# Designing a minibinder against a Uma2 family endonuclease

The target is a Uma2 family endonuclease from Microcystis aeruginosa, possibly just one domain of it. Its binding site combines a tyrosine-bearing helical patch with a nearby loop and strand, which face two helices of a 72-residue minibinder. Every structure and effect described here is computed, and none comes from a binding measurement.

Target sequence: MSPMGTRHASIVDRLIQLLYQKLGQKIILRVQNPLRLNNNSQPEPDLSLLIPRSDFYVAAHPCPQDIYLIIEVSDSTFDYDRYTEISLYAEANIEEVWIVNREEECLEVYRHPLHDSYQAIQKYYRGESIFIESFPEIELTLMAIIREGLCGDAGSPP

Starting binder: QRRRRTRPPTPAERRRIAELTILILIIQAAISAVSKALKRASGEEAEIYKRILMILFEMHMRAQEARREVEQ

In silico complex, binder last:
């Protein structure tokens, strides 16, 4: 049985490298550390892109207004719990959420929360470019995020 | 390959966009209702609601893709 941690961790590490390369000091990346959505909800998403603060949030964990983007990596076809998380993020008014769907090799982008859902939901596949809504001038490619294997992949190697 | 829209939508295209927009709103309302029910559920009932929620989000994504295709 292959360890879910290594594939999951590889994608997280690739995202960290890519996001710092592209965004640099425009963000603080929080990695698997708490956000404070409300008094009763403190998730630890794989990645969150935060508004820069000189104290690095020592005074309090980031709240929804501090968050540009939450990124979660999904390792399983039957990870039904992730949709519960998406609804919780929408209820907290998190403006943008990405789910890296490793099994389907796609990126699910959720934007513009309304109550327990998002008004804009879109999938992106390898070969496509995307942007973070708060940083529209910075183009990211899905290939840089989801490149895991070489089996039958005609895309460009790094 | 994306087609670039260079003209206003036809009446038929406007009707289709409106129909898909209404469908998306219905799906969003269903997601909200299921999410609220899930907060009160436990055990097997909660697992059923999680599966329904997954289906609703997939329907939502497909409806959004269909609308975007008409808009382009």
């Amino acid at each position: 049985m292959s360890p879910m941690g290594t594939r999951h961790a590889s994608i997280v590490d690739r995202l960290i490298q890519l996001l710092y390369q592209k965004l640099g000091q425009k963000i603080i990346l929080r990695v698997q550390n708490p956000l404070r959505l409300n008094n009763n909800s403190q998730p630890e998403p794989d990645l969150s892109l935060l508004i820069p603060r000189s104290d690095f949030y020592v005074a309090a964990h980031p709240c929804p207004q501090d968050i540009y983007l939450i990124i979660e990596v999904s390792d399983s076809t039957f990870d039904y719990d992730r949709y519960t998380e998406i609804s919780l993020y929408a209820e907290a008014n998190i403006e943008e959420v990405w789910i890296v769907n490793r099994e389907e090799e796609c990126l699910e982008v959720y934007r513009h929360p309304l109550h327990d859902s998002y008004q804009a939901i879109q999938k992106y596949y390898r070969g496509e470019s995307i942007f973070i809504e708060s940083f529209p001038e910075i183009e990211l490619t899905l290939m840089a995020i989801i490149r895991e294997g070489l089996c039958g992949d005609a895309g460009s190697p790094p | 390959q994306r087609r670039r829209r260079t003209r206003p939508p036809t009446p038929a295209e406007r009707r289709r966009i409106a129909e898909l927009t209404i469908l998306i709103l219905i799906i969003q309302a269903a997601i909200s209702a299921v999410s609220k029910a899930l907060k009160r559920a436990s055990g097997e009932e909660a697992e059923i609601y999680k599966r329904i929620l997954m289906i609703l989000f997939e329907m939502h994504m497909r409806a959004q893709e269909a609308r975007r295709e008409v808009e382009q």

Substitutions are always in the binder, and any residue numbered above 72 belongs to the target. Each design is made from, and compared with, the best so far, called the reference.

## The second helix, facing Tyr83 and Ile121

What does Gln64→His do to the starting design? It gives a poorer predicted binder. Gln64 hydrogen-bonds to the backbone of the target's Gln119 and rests against Ile121, whereas the variant has no reliable pose. The stiffer ring may not fit this arrangement of the helix.

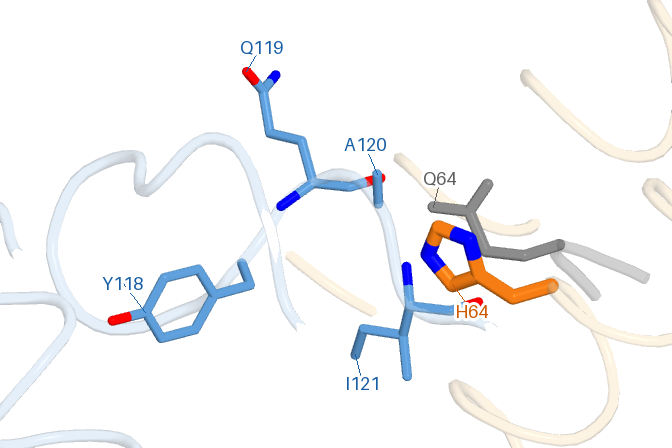
Gln64→His near the target's Gln119 and Ile121, with the old side chain gray, the new one orange and target residues blue. Here and below, any dashes link polar atoms that lie close in one sampled model; the text goes by what most predictions agree on, which may be fewer bonds.

How does Glu65→Tyr fare? This design is a poorer predicted binder. Glu65 has no consistent contact with the target, and the tyrosine variant cannot be placed with confidence, so the contacts leave the decline unexplained.

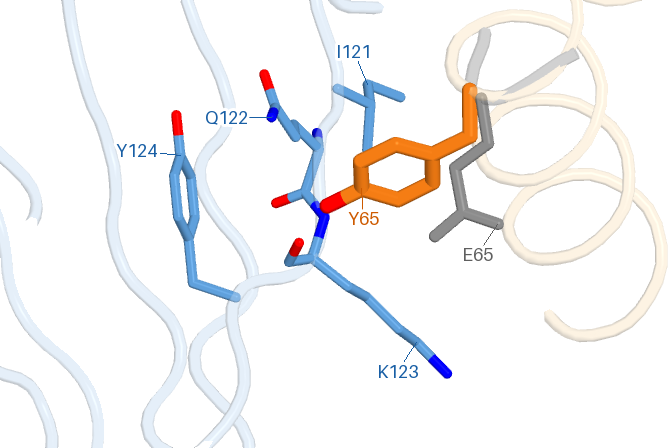
Glu65→Tyr, overlaid on the earlier pose, near the target's Gln122 and Lys123.

What about Glu58→Trp? The result is a poorer predicted binder. Glu58 only grazes the target's Tyr83, and with tryptophan the docking becomes uncertain. There may be too little room for a bulky ring.

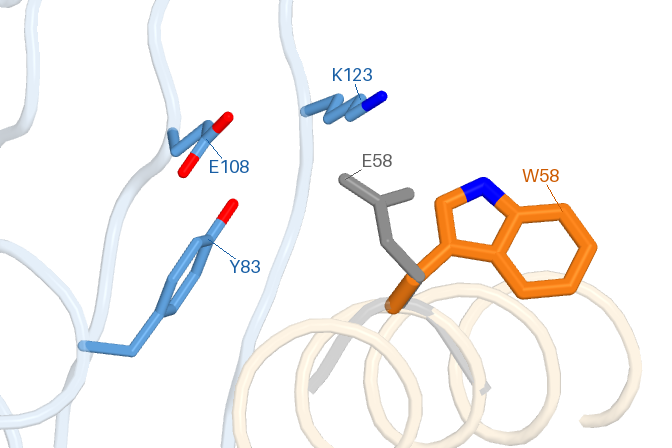
Glu58→Trp, overlaid on the earlier pose, near the target's Tyr83 and Glu108.

Where does Leu53→Arg lead? It yields a poorer predicted binder, so the starting design remains the reference. Leu53 lies against the target's Tyr83, while the arginine variant has no dependable pose. A charged group plausibly suits this aromatic surface less well than an uncharged one.

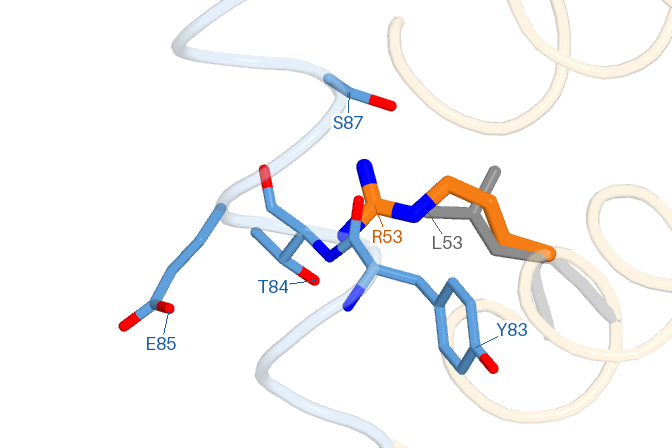
Leu53→Arg, overlaid on the earlier pose, near the target's Tyr83 and Ser87.

What happens with Phe57→Trp/His60→Gln/Gln64→His? Together they make a better predicted binder, which becomes the reference. The pose shifts. Trp57 keeps phenylalanine's contacts with the target's Tyr83, Ile86 and Tyr110 but leaves Ile121. Gln60 stays against Ile121 and adds a hydrogen bond to Ser117, while His64 trades the Gln119 backbone bond for packing against Ala120, still touching Ile121.

Elsewhere, the binder's Arg68 gains a salt bridge to Glu128, Leu38 moves from Thr84 to Tyr80, and Ser35 loses its bond to Ser87. No single substitution can take the credit, but His64, unfavorable alone, evidently depends on its surroundings.

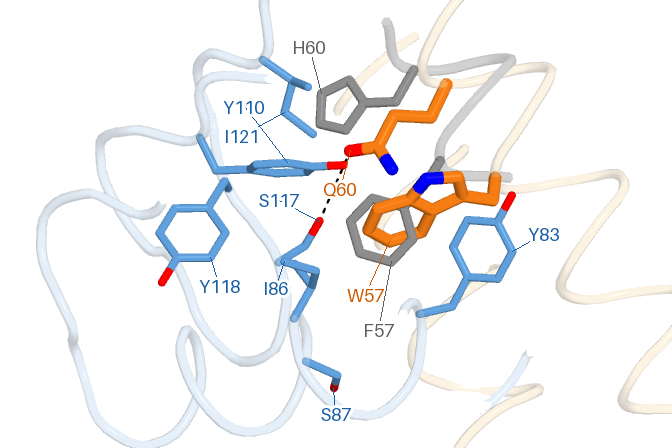
Phe57→Trp/His60→Gln among the target's Tyr83, Ile86, Tyr110, Ser117 and Ile121.

## The first helix and its neighbors

What does Gln28→Ile change? The design is a far better predicted binder and takes over as the reference. Gln28 touches the target's Ser117 and hydrogen-bonds to the Tyr118 backbone; isoleucine instead nestles against Leu114, His115, Ser117 and Gln119. The binder's His64 now bonds to that Tyr118 backbone, and Trp57 exchanges Tyr110 for Ser117. The gain probably comes from nonpolar packing on the loop while the backbone keeps a polar partner.

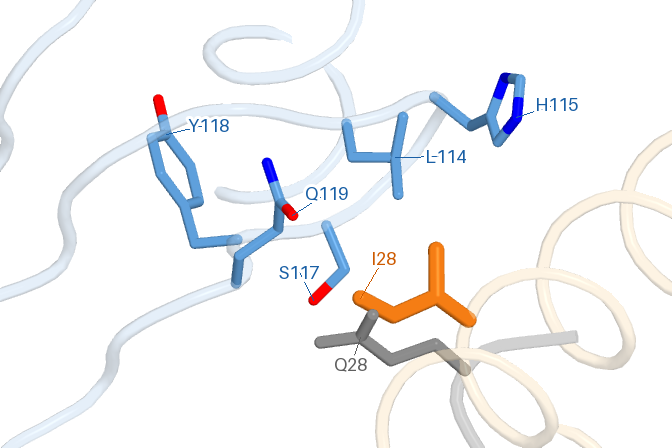
Gln28→Ile beside the target's Leu114, His115, Ser117 and Gln119.

How does the charge reversal Lys39→Glu turn out? It produces a poorer predicted binder. Lys39 only brushes the target's Glu91 in this reference, and glutamate makes no lasting contact. Like charges probably repel, which can matter even without close packing.

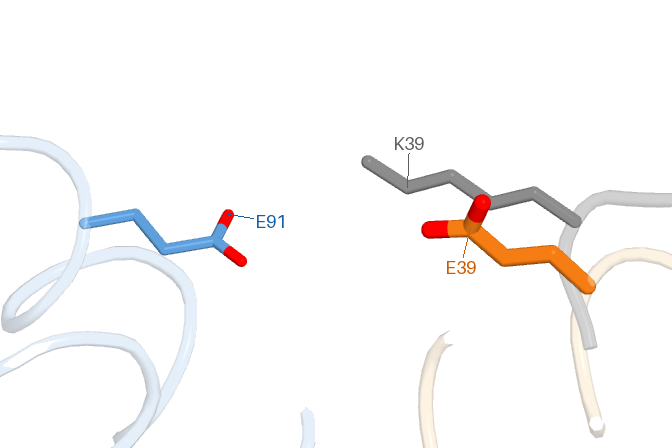
Lys39→Glu near the target's Glu91.

What comes of Ile31→Tyr/Met54→Phe/Gln60→His? This is a much poorer predicted binder, with no trustworthy pose. In the reference, Ile31 skims the target's Asp116, Met54 lies against Tyr80 and Tyr83, and Gln60 hydrogen-bonds to Ser117. The new rings may crowd the interface, but their effects cannot be separated.

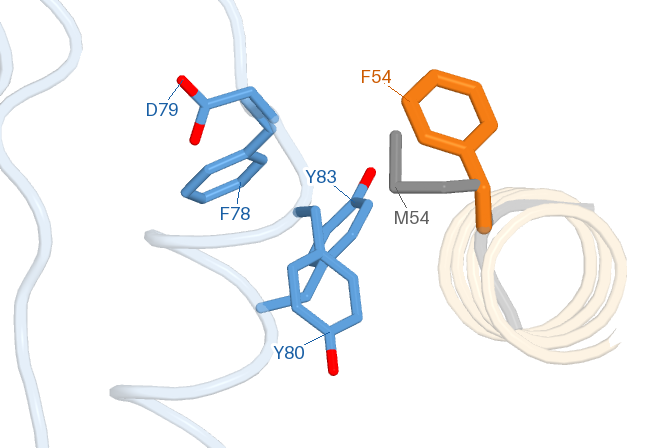
Met54→Phe, overlaid on the earlier pose, near the target's Phe78, Tyr80 and Tyr83.

And Ile28→Leu? The leucine version is a poorer predicted binder. It keeps the target's Leu114 and Ser117 but loses His115 and Gln119. The two side chains are equal in size, so isoleucine's branch near the backbone seems to match this loop more closely.

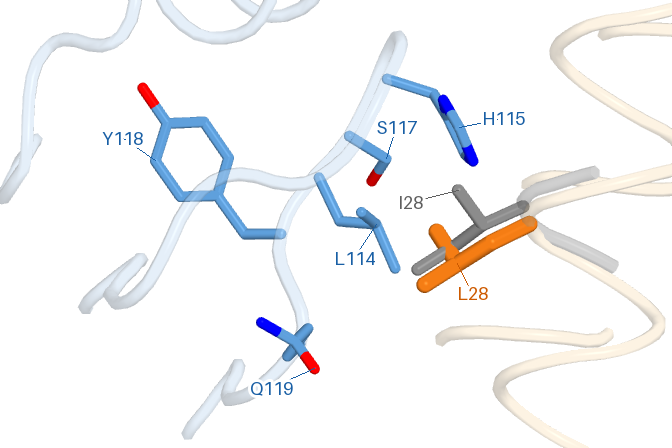
Ile28→Leu beside the target's Leu114, His115, Ser117 and Gln119.

## The strand edge and the tyrosine patch

What is the effect of His64→Thr? A poorer predicted binder results. His64 hydrogen-bonds to the target's backbone at Tyr118 and Ile121 and lies along Gln119, Ala120 and Ile121. Threonine keeps only the Ala120 contact and the Ile121 bond, apparently too short to span this stretch. The binder's Gln60 picks up the Tyr118 bond without making up the difference.

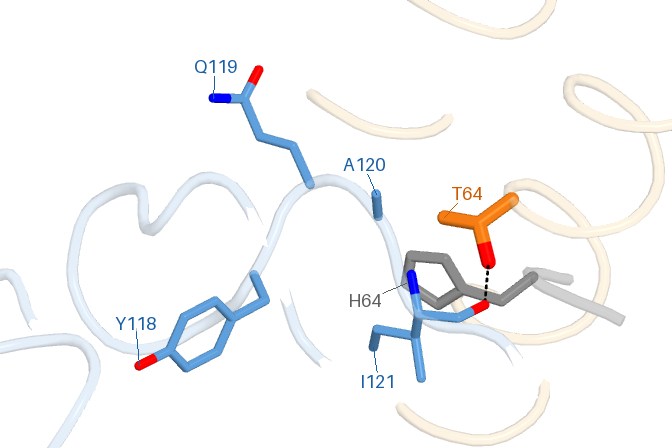
His64→Thr along the target's Tyr118, Gln119, Ala120 and Ile121.

How does Leu38→Asp compare? It is about as good a predicted binder, and the reference stays. Leucine packs against the target's Tyr80, while aspartate hydrogen-bonds to it. Tyrosine offers both a ring and a hydroxyl, which may be why either chemistry serves.

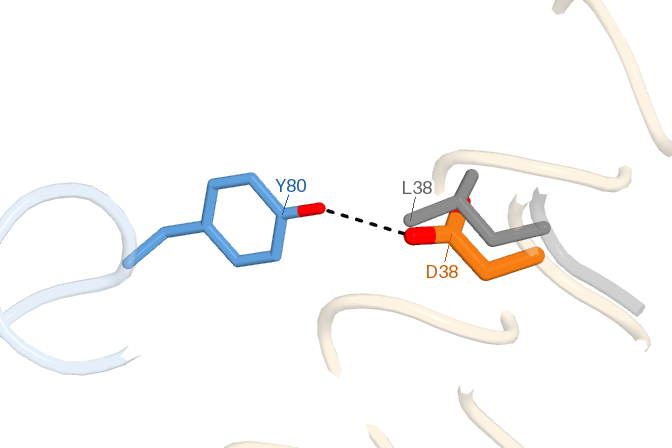
Leu38→Asp next to the target's Tyr80.

What follows from Ile28→Arg/Trp57→Tyr/His64→Asn? The design is a far poorer predicted binder and cannot be docked with confidence. It replaces Ile28 on the target's loop, Trp57 against Tyr83, Ile86 and Ser117, and His64 along the strand. Disturbing all these regions at once is a likely cause, though no substitution can be singled out.

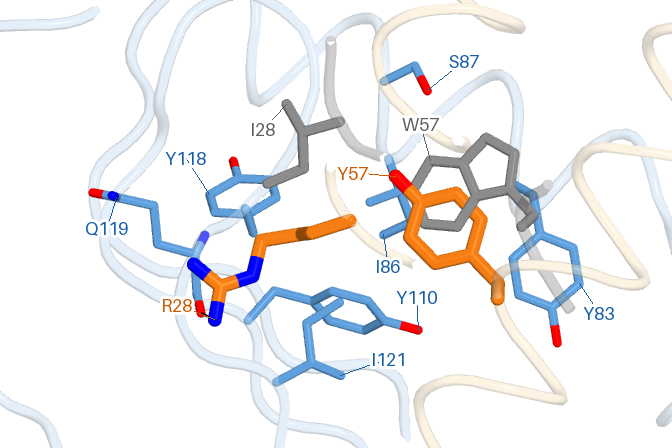
Trp57→Tyr/Ile28→Arg, overlaid on the earlier pose, near the target's Tyr83, Ile86, Tyr118 and Gln119.

What does Arg68→Asn bring? It makes a better predicted binder and is carried forward as the reference. Arg68 by now only rests against the target's Gln122. Asparagine keeps that contact and adds a hydrogen bond to the Ile121 backbone, suggesting that a short amide suits the strand edge better than a long, flexible side chain.

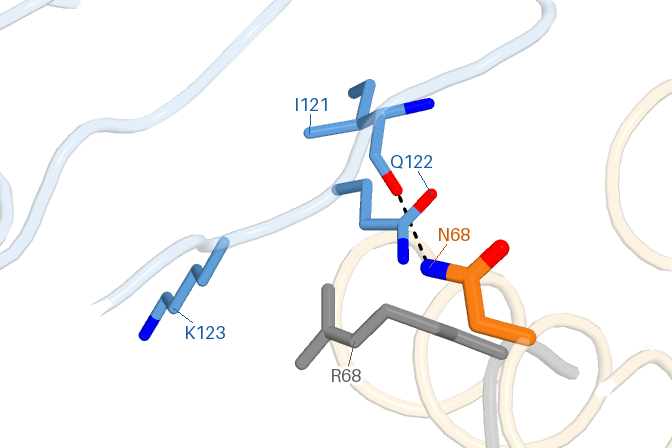
Arg68→Asn beside the target's Ile121, Gln122 and Lys123.

How about Leu53→Tyr? As a predicted binder it is roughly level with the reference, and it is not kept. Leucine touches only the target's Tyr83. Tyrosine also reaches Tyr80 and Thr84, and hydrogen-bonds to Ser87 and to the backbone of Tyr83 and Thr84. However, the binder's Ile31 leaves Tyr83 and Leu38 leaves Tyr80, so losses on the first helix may cancel the gains.

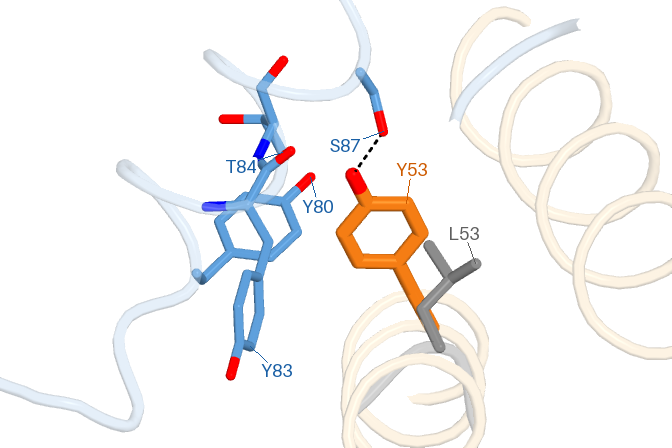
Leu53→Tyr among the target's Tyr80, Tyr83, Thr84 and Ser87.

What does His64→Thr do with Asn68 in place? Here it gives a much poorer predicted binder. Threonine merely touches the target's Ile121, losing both of histidine's backbone bonds and its packing on Gln119 and Ala120, although Gln60 again bonds to Tyr118. The earlier threonine kept the Ile121 bond, which may explain why the drop is steeper now.

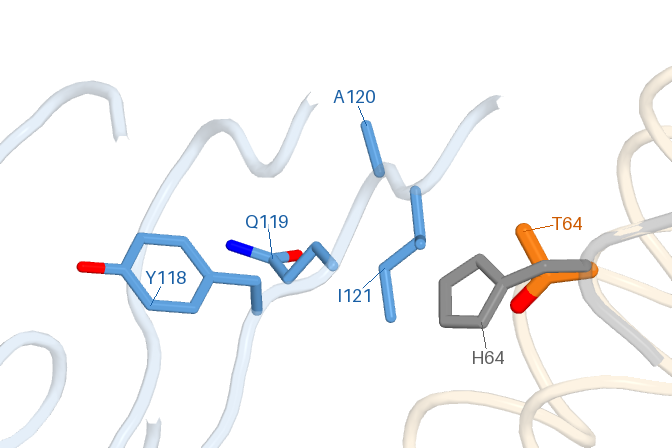
His64→Thr near the target's Tyr118, Gln119, Ala120 and Ile121.

Where does Trp57→His/Met61→Ala/His64→Phe leave the design? It is a far poorer predicted binder, and its pose is uncertain. In the reference, Trp57 contacts the target's Phe78, Tyr83, Ile86, Tyr110 and Ser117, Met61 covers Ile121, and His64 bonds to the backbone. Smaller side chains at 57 and 61 offer less packing surface, and phenylalanine cannot form histidine's hydrogen bonds. Any of these could contribute.

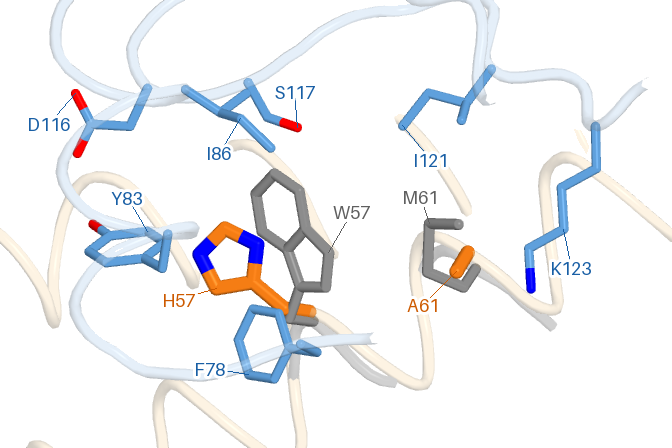
Trp57→His/Met61→Ala, overlaid on the earlier pose, near the target's Phe78, Tyr83, Ile86 and Ile121.

## The whole interface

The best design overall carries Gln28→Ile/Phe57→Trp/His60→Gln/Gln64→His/Arg68→Asn. It is a far better predicted binder than the starting design, and its interface is modelled with confidence.

Final binder: QRRRRTRPPTPAERRRIAELTILILIIIAAISAVSKALKRASGEEAEIYKRILMILWEMQMRAHEARNEVEQ

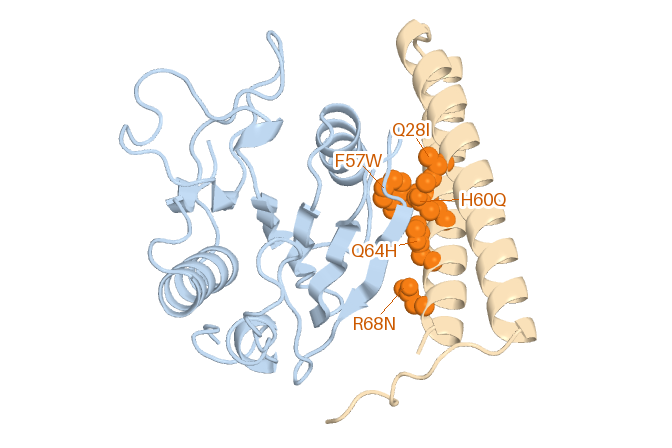
The final complex, with the target pale blue, the binder pale orange and side chains that differ from the start as orange spheres.

The predictions favor nonpolar packing on the target's loop and aromatic patch, joined to hydrogen bonds along its strand. On the binder, position 28 prefers isoleucine, whose shape fits the loop around Leu114 and His115. Trp57, Leu53 and Met54 cover the patch around Tyr83, and Met61 covers Ile121. His64 and Asn68 supply polar groups with the reach to bond to the target's backbone, while Gln60 bonds to Ser117. Trp57 and Gln60 are supported only as part of a combination with His64.

Lys39 pairs with the target's Glu91, so a positive charge is favored there. Position 38 accepts leucine or aspartate, and position 53 accepts tyrosine without a predicted gain. The predictions argue against a negative charge at 39, leucine at 28, threonine at 64, and replacing several central contact residues at once. Arginine at 53 and large rings at 58 or 65 are also disfavored, at least in the starting design.